# Fitting a helical minibinder to an ArsR-type protein

The site on this target, an HTH ArsR-type domain-containing protein, posed a problem of mixed chemistry. Leucines, a cysteine and a methionine formed a nonpolar, largely helical surface, bordered by polar and charged groups. A binder had to cover the former while leaving the latter with water or suitable partners.

Target sequence: MKTPTMPMASELNLTTVCNALGDPVRMKIAHCLASSGEKNCSAFEVDHISKSTLSHHIKILREAGLIRPRIEGKQHFYSLRKEDLNSRFPGLVELILNTTEEYVH

Starting binder, 89 residues: SEEEEVVREYERSASAGDDRDEGLTAAEYRERRIVLEHLIRLLERQLAESPVSSLDVLFIKATIKRYRKRVKRLRRREAEARAEEERAQ

Modelled complex:
């Protein structure tokens, strides 16, 4: 496959999406995008992981259909597919926003 | 049935990612647990509120069962880690 495909909104599957979010690192990435909008790959607040590990997590999120890539030159930007996710899975984006806030405080 | 075999294959491939719930801090166990608990609630809401195919119901139920088993393990390990950390303070 020459170009990674992003699933169409009608192809999104809740259990696949949940499995992709079932990791704290990936949930933190999703939260960052839900809170702050589009981000370059290097701007994620996930300390102490390698670029290859981060790339692996991004691939999982992209293939599950949670994030949309935008390539500008050599830079890769990502945004959460909020409208598609809200349409298909009411409550999911809110869950992403609220889950990180419930971590230790 | 063939549907049950499809779900069993899904369960084998899906459970490979959670085999390292060991050697974490209490906070790290808590983070994993909270994420899964929220996902369980969302999946349960989907079953209750939306029309889904009978095959989708099987996948959702299998996923909830797997997450609940992992949450139970995480709760136990979180409590153990918290007690250890309090003794070390």
């Amino acid at each position: 496959m020459k170009t990674p495909t992003m699933p169409m909104a009608s192809e999104l599957n809740l259990t696949t999406v949940c499995n992709a979010l079932g990791d704290p690192v990936r949930m933190k990435i999703a939260h960052c995008l839900a809170s702050s909008g589009e981000k370059n790959c290097s701007a994620f607040e996930v300390d102490h992981i390698s670029k290859s590990t981060l790339s692996h997590h991004i691939k999982i999120l992209r293939e599950a259909g949670l994030i949309r890539p935008r390539i500008e030159g050599k830079q890769h930007f990502y945004s959460l597919r909020k409208e598609d996710l809200n349409s298909r899975f009411p409550g999911l984006v809110e869950l992403i926003l609220n889950t990180t806030e419930e971590y230790v405080h | 049935s063939e549907e049950e075999e499809v779900v069993r294959e899904y369960e084998r491939s899906a459970s490979a990612g959670d085999d390292r719930d060991e050697g974490l801090t209490a906070a790290e166990y808590r983070e994993r647990r909270i994420v899964l608990e929220h996902l369980i609630r969302l999946l349960e809401r989907q079953l209750a509120e939306s029309p889904v195919s009978s095959l989708d119901v099987l996948f959702i139920k299998a996923t909830i069962k797997r997450y609940r088993k992992r949450v139970k393990r995480l709760r136990r390990r979180e409590a153990e880690a918290r007690a250890e950390e309090e003794r070390a303070q």

All structures and outcomes here came from a structure prediction model, and real binding may differ.

The binder's second helix made most of the starting interface, with E31, R32, I34, V35, H38, L39, L42, L43 and Q46 facing the target. Binder Y10 in the first helix and R66 and Y67 in the third hydrogen-bonded to target N19. Each trial mutated the best design so far and was compared with it.

## Trial 1: L43→G/F59→S

This pair greatly underperformed the starting design in silico. Binder L43 had rested against target L14 and C18, while F59, in the third helix, only grazed target T15. The variant could not be placed reliably. Glycine removes the side chain and destabilizes helices, making it the likelier cause, though it was not tested alone.

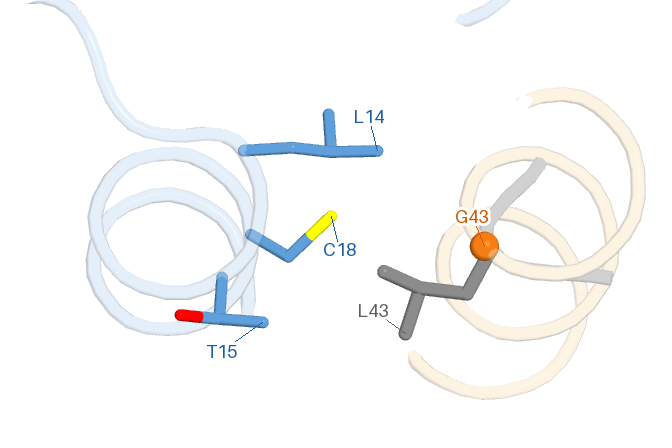
L43→G laid onto the earlier pose near target L14, T15 and C18, with the old side chain gray, the new residue orange and the target blue. In every panel, a dashed line is a polar contact in that particular model; the text counts only contacts that most of the models share.

## Trial 2: A27→Y/L43→F

Predicted affinity was much lower with these mutations. Binder A27, in the second helix, had no lasting target contact, and the model found no dependable arrangement for the variant. Phenylalanine kept position 43 nonpolar, but its rigid ring may have fitted poorly against target L14 and C18. The added tyrosine could also have interfered.

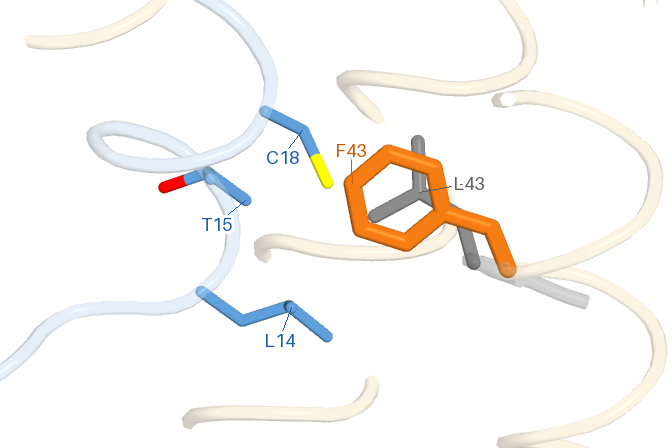
L43→F beside target L14, T15 and C18.

## Trial 3: L39→F/R45→E

By the model, this variant was far less likely to bind. Binder L39 had nestled among target C18, L21 and L95, whereas R45 merely brushed target P90 and G91. The new placement was uncertain. A ring may have overfilled the leucine's space, although the charge reversal at 45 was not ruled out.

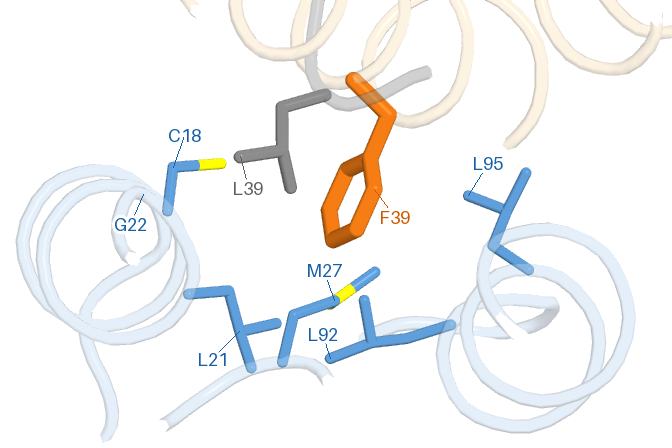
L39→F among target C18, L21, M27, L92 and L95.

## Trial 4: L42→H/V52→P

Predicted binding was improved by this pair. Binder H42 kept the leucine's contacts with target L92 and L95 and also reached target G91, while binder V35 gained contact with target P24. A flat, partly polar ring plausibly suited the junction of leucines and loop backbone. Position 52 stayed clear of the target, but proline may have stiffened its loop, so either mutation could have helped. This became the best design so far.

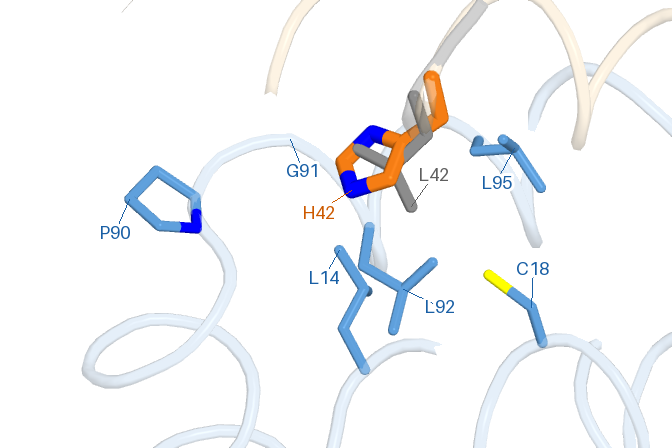
L42→H near target P90, G91, L92 and L95.

## Trial 5: V35→S/R66→M

These mutations sharply reduced predicted binding. Binder V35 had lain against target G22, P24, M27 and Y103, and R66 had hydrogen-bonded to target N19. No trustworthy complex emerged. Serine offers little nonpolar surface and methionine cannot replace arginine as a hydrogen-bond donor, so both had plausible costs.

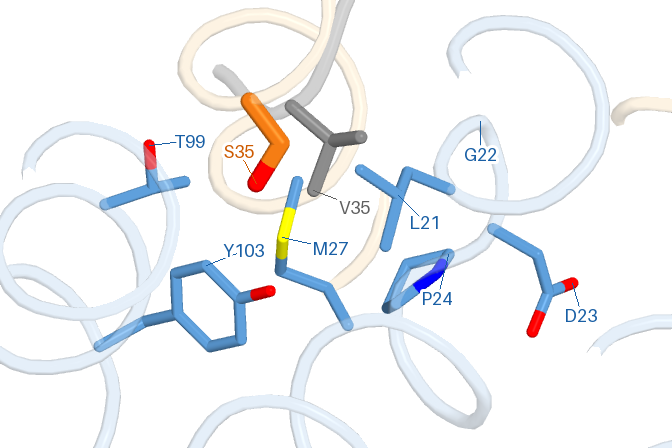
V35→S laid onto the earlier pose, with target G22, P24, M27 and Y103.

## Trial 6: V7→A/Y10→F

The variant underperformed the best design so far by a wide margin in silico. Removing the hydroxyl of binder Y10 ended its hydrogen bond to target N19, and F10 found no stable partner. Position 7 stayed off the target before and after. The lost bond was the only evident interface change, and it did not clearly account for so large a drop.

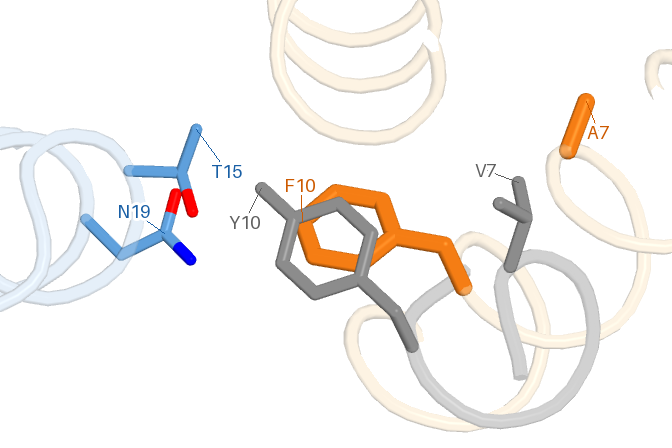
Y10→F and V7→A, with target T15 and N19.

## Trial 7: S15→G/G17→E

Predicted binding was essentially unchanged. Neither first-helix position had held a target contact, but binder E17 now formed a salt bridge with target R26, and binder D19 moved away from the like charge of target D23. Meanwhile, binder Y10 lost its bond to target N19 and binder Y67 left target C18. Gains and losses may have cancelled, and the pair was not kept.

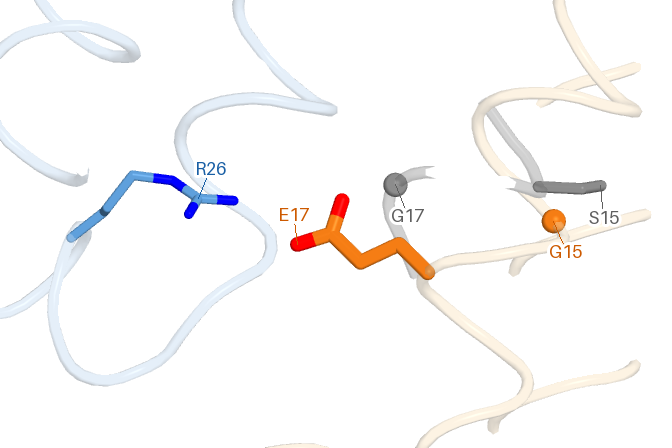
G17→E and S15→G, with target R26.

## Trial 8: L43→P/R66→K

The model rated this variant much less likely to bind. Its position on the target was unresolved. Proline at 43 probably distorted the binder's second helix where leucine had met target L14 and C18. Lysine preserved the charge at 66, though not necessarily arginine's reach to target N19.

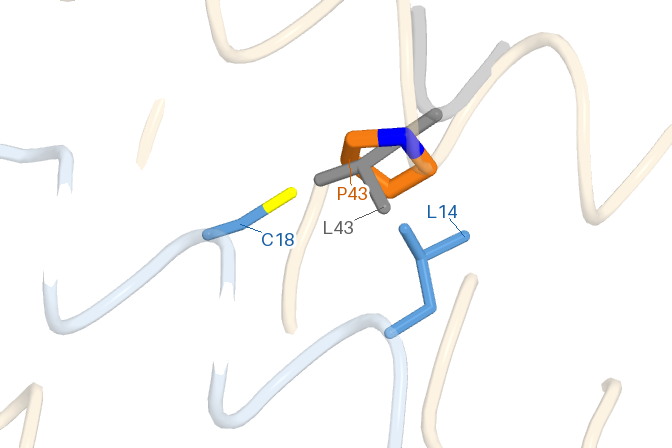
L43→P laid onto the earlier pose beside target L14 and C18.

## Trial 9: I34→Y/H42→V

Predicted affinity was far lower for this combination. Binder Y34 still met target E102 and Y103, and V42 still met target L92 and L95 but no longer G91. Between them, binder H38 lost its hydrogen bonds to target T99 and E102, and binder L39 lost contact with target L95. A bulkier residue at one end and a shorter one at the other may have unseated the middle of the helix.

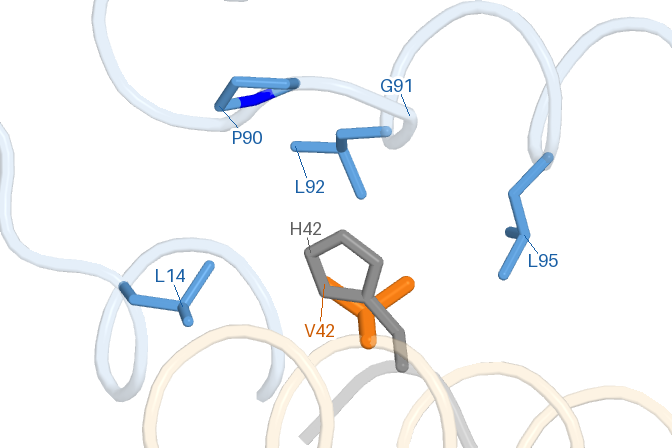
H42→V near target G91, L92 and L95.

## Trial 10: R30→K/R32→Q

This pair fell far short of the best design so far in silico. Binder R32 had leaned on target P24, while R30 lightly touched target E102 and Y103. The variant had no reliable docking position. Arginine's length or charge may have mattered, but those modest contacts did little to explain the drop.

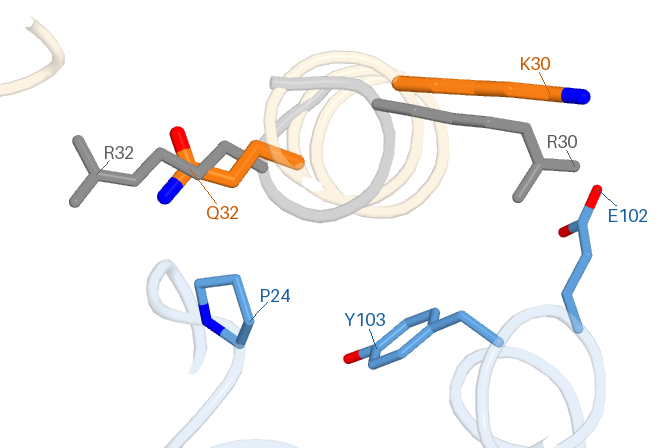
R32→Q and R30→K laid onto the earlier pose, with target P24, E102 and Y103.

## Trial 11: I34→Y/V35→L

A large reduction in predicted binding followed these mutations. The model could not settle on a complex. Leucine branches farther from the backbone than valine and may have fitted badly between target G22, P24, M27 and Y103. However, binder Y34, replacing the isoleucine beside target E102 and Y103, had also featured in trial 9, so leucine could not be singled out.

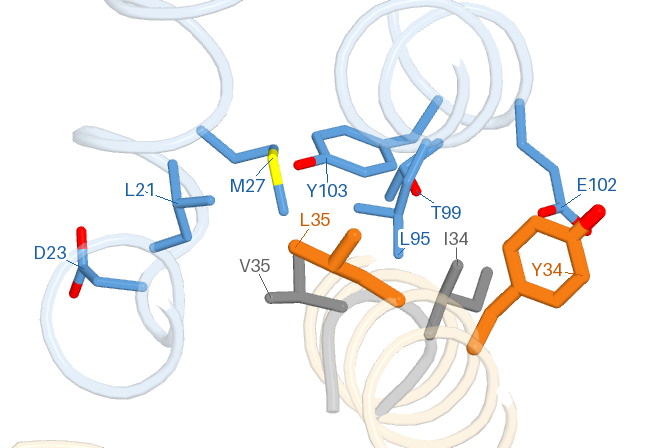
V35→L and I34→Y laid onto the earlier pose near target M27, T99, E102 and Y103.

## Trial 12: E31→L/L39→Y

This variant was far less likely to bind, according to the model. Binder E31 had touched target P24 and Y103 and formed a salt bridge with target K28, which leucine cannot do. Tyrosine at 39 brought bulk and a hydroxyl to the nonpolar spot among target C18, L21 and L95. Either could explain why the placement became uncertain.

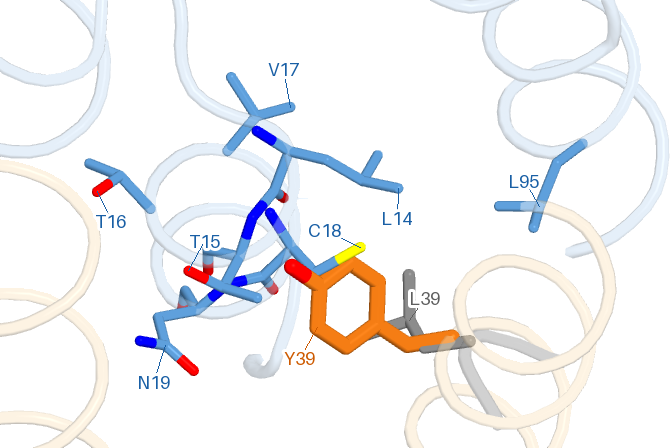
L39→Y laid onto the earlier pose near target L14, C18, N19 and L95.

## Trial 13: Y10→T/V35→N

With these mutations, predicted affinity was markedly lower. Binder N35 hydrogen-bonded to the backbone of target L21 and still touched target P24 and M27, but lost G22 and Y103. Binder T10 did not reach target N19. The binder shifted, separating its E31, I34 and L39 from target Y103, E102 and C18, respectively. The new hydrogen bond apparently could not repay the lost packing.

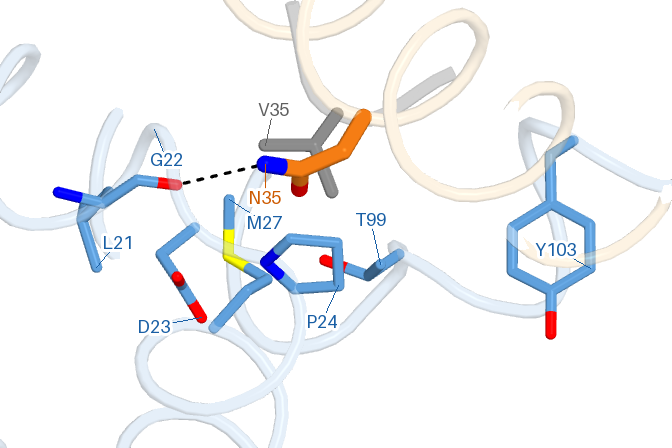
V35→N among target L21, G22, P24, M27 and Y103.

## Trial 14: V35→I/F59→K

This variant outperformed the best design so far in silico. Binder I35 retained valine's partners, target G22, P24, M27 and Y103. Isoleucine keeps the branch next to the backbone and adds a carbon, which may have filled the space better. Binder K59 only skimmed target N13 and T15, but replacing a peripheral aromatic ring with a charge could also have helped. Both mutations were carried forward.

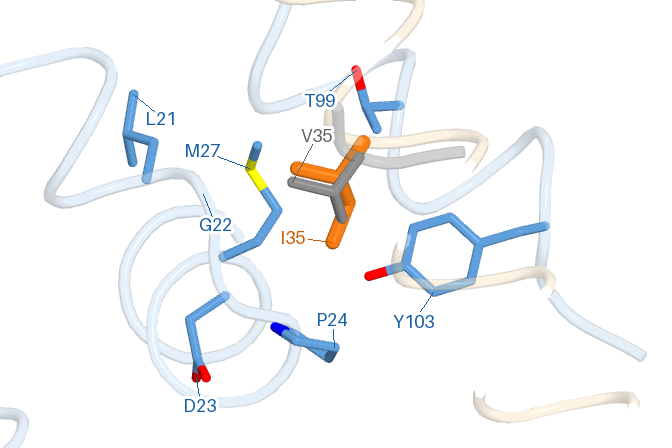
V35→I among target G22, P24, M27 and Y103.

## Trial 15: V7→A/Y10→F

On the updated design, this pair left predicted binding about the same. Binder F10 again lacked the bond to target N19 and only grazed target T53, while A7 made no lasting contact. The same pair had been very costly in trial 6, so I35 and K59 may have made the design more tolerant. It was not adopted.

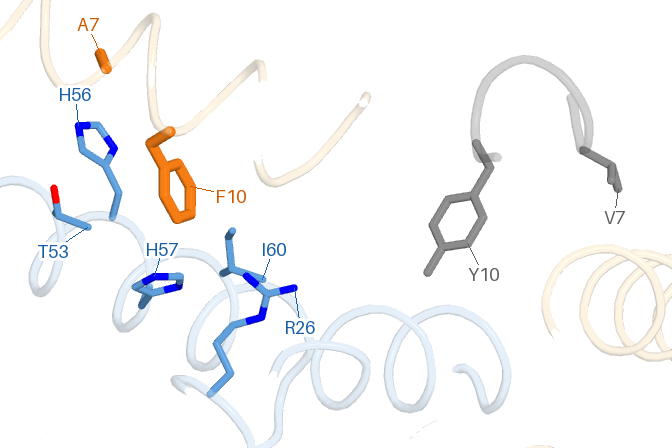
Y10→F and V7→A, with the old binder laid onto the new pose near target R26, T53, H56 and H57.

## Trial 16: Y10→F/G17→E

Predicted affinity stayed roughly level. Binder F10 gave up the bond to target N19, and binder H42 gained contact with target L14. Binder E17 formed a salt bridge with target R26 but also approached the negative charge of target D23, which may have offset the attraction. The best design so far was retained.

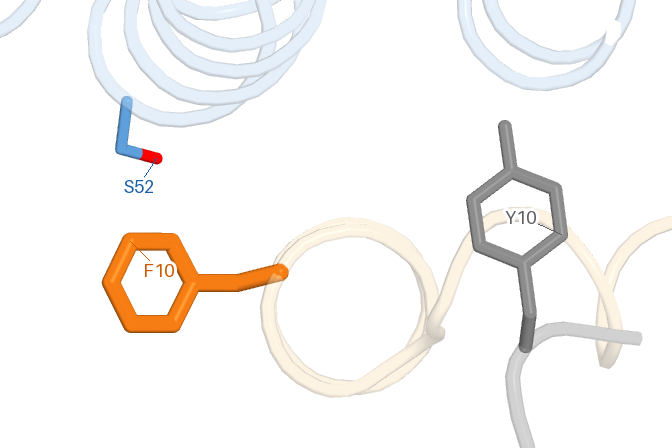
Y10→F, with the old binder laid onto the new pose near target S52.

## Trial 17: I35→Y/L43→N

These mutations made binding far less likely in the model. No credible arrangement was found. Tyrosine was probably too large for the space binder I35 had occupied by target G22 and M27, while asparagine offered a polar amide to nonpolar target L14 and C18. Their separate effects remained unknown.

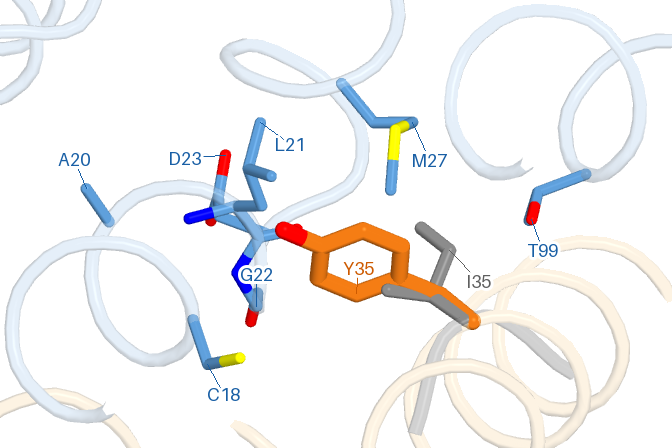
I35→Y laid onto the earlier pose near target L21, G22, M27 and T99.

## Trial 18: Y10→G/Y67→S

The variant heavily underperformed in silico. Binder Y67 had lain against target C18 and hydrogen-bonded to the backbone and side chain of target N19, which binder Y10 also engaged. Neither small replacement held a target contact. The binder shifted, and its E31, R32 and H38 lost interactions with target Y103, P24 and T99, respectively. Since Y10→F had been tolerated on this design, losing Y67 was a plausible cause, though glycine could also have weakened the first helix.

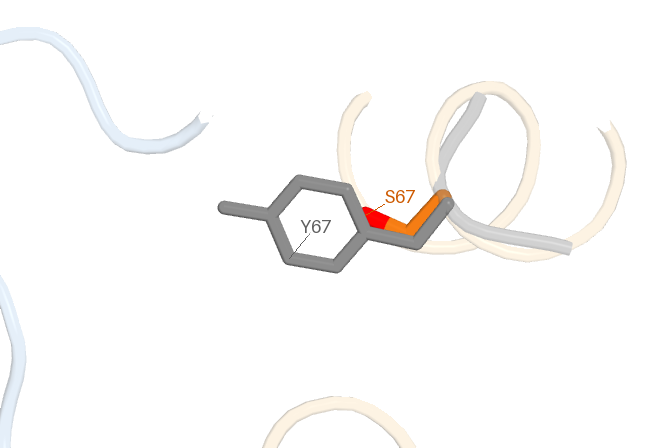
Y67→S, with the old binder laid onto the new pose and no target residue close enough to draw.

## The final design

The best design overall came from trial 14 and carried V35→I/L42→H/V52→P/F59→K. It greatly outperformed the start in silico, and its interface was predicted with confidence.

Final sequence: SEEEEVVREYERSASAGDDRDEGLTAAEYRERRIILEHLIRHLERQLAESPPSSLDVLKIKATIKRYRKRVKRLRRREAEARAEEERAQ

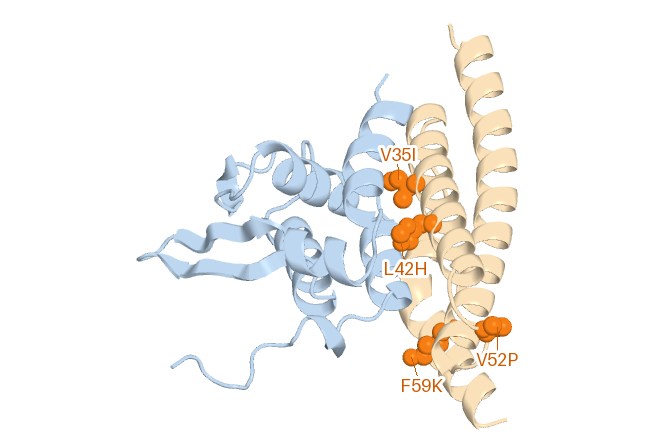
The final complex, with the target pale blue, the binder pale orange and the side chains that differ from the start as orange spheres.

## What this target wants from a binder

The predictions favored a helix presenting medium-sized aliphatic side chains: isoleucine at binder 35 against target G22, P24, M27 and Y103, leucine at 39 against target C18, L21 and L95, and leucine at 43 against target L14 and C18. Variants with aromatic or polar residues at these positions, or glycine or proline at 43, fared much worse. Every mutation came with a partner, however, so single-position preferences remained inferences.

Around this core, the favored design placed binder H42 by target G91, L92 and L95, H38 in hydrogen bonds with target T99 and E102, and I34 against target E102 and Y103. Binder R30 bonded to the backbone of target Y103, and E31 and R32 covered target P24. On the third helix, binder R66 and Y67 supplied hydrogen bonds to target N19. Binder Y10's bond there became dispensable, and a salt bridge to target R26 brought no net gain.

The predictions favored keeping that polar rim while refining the core in small steps, and avoiding tyrosine at 34, large rings in the core and helix-breaking residues along the binding face.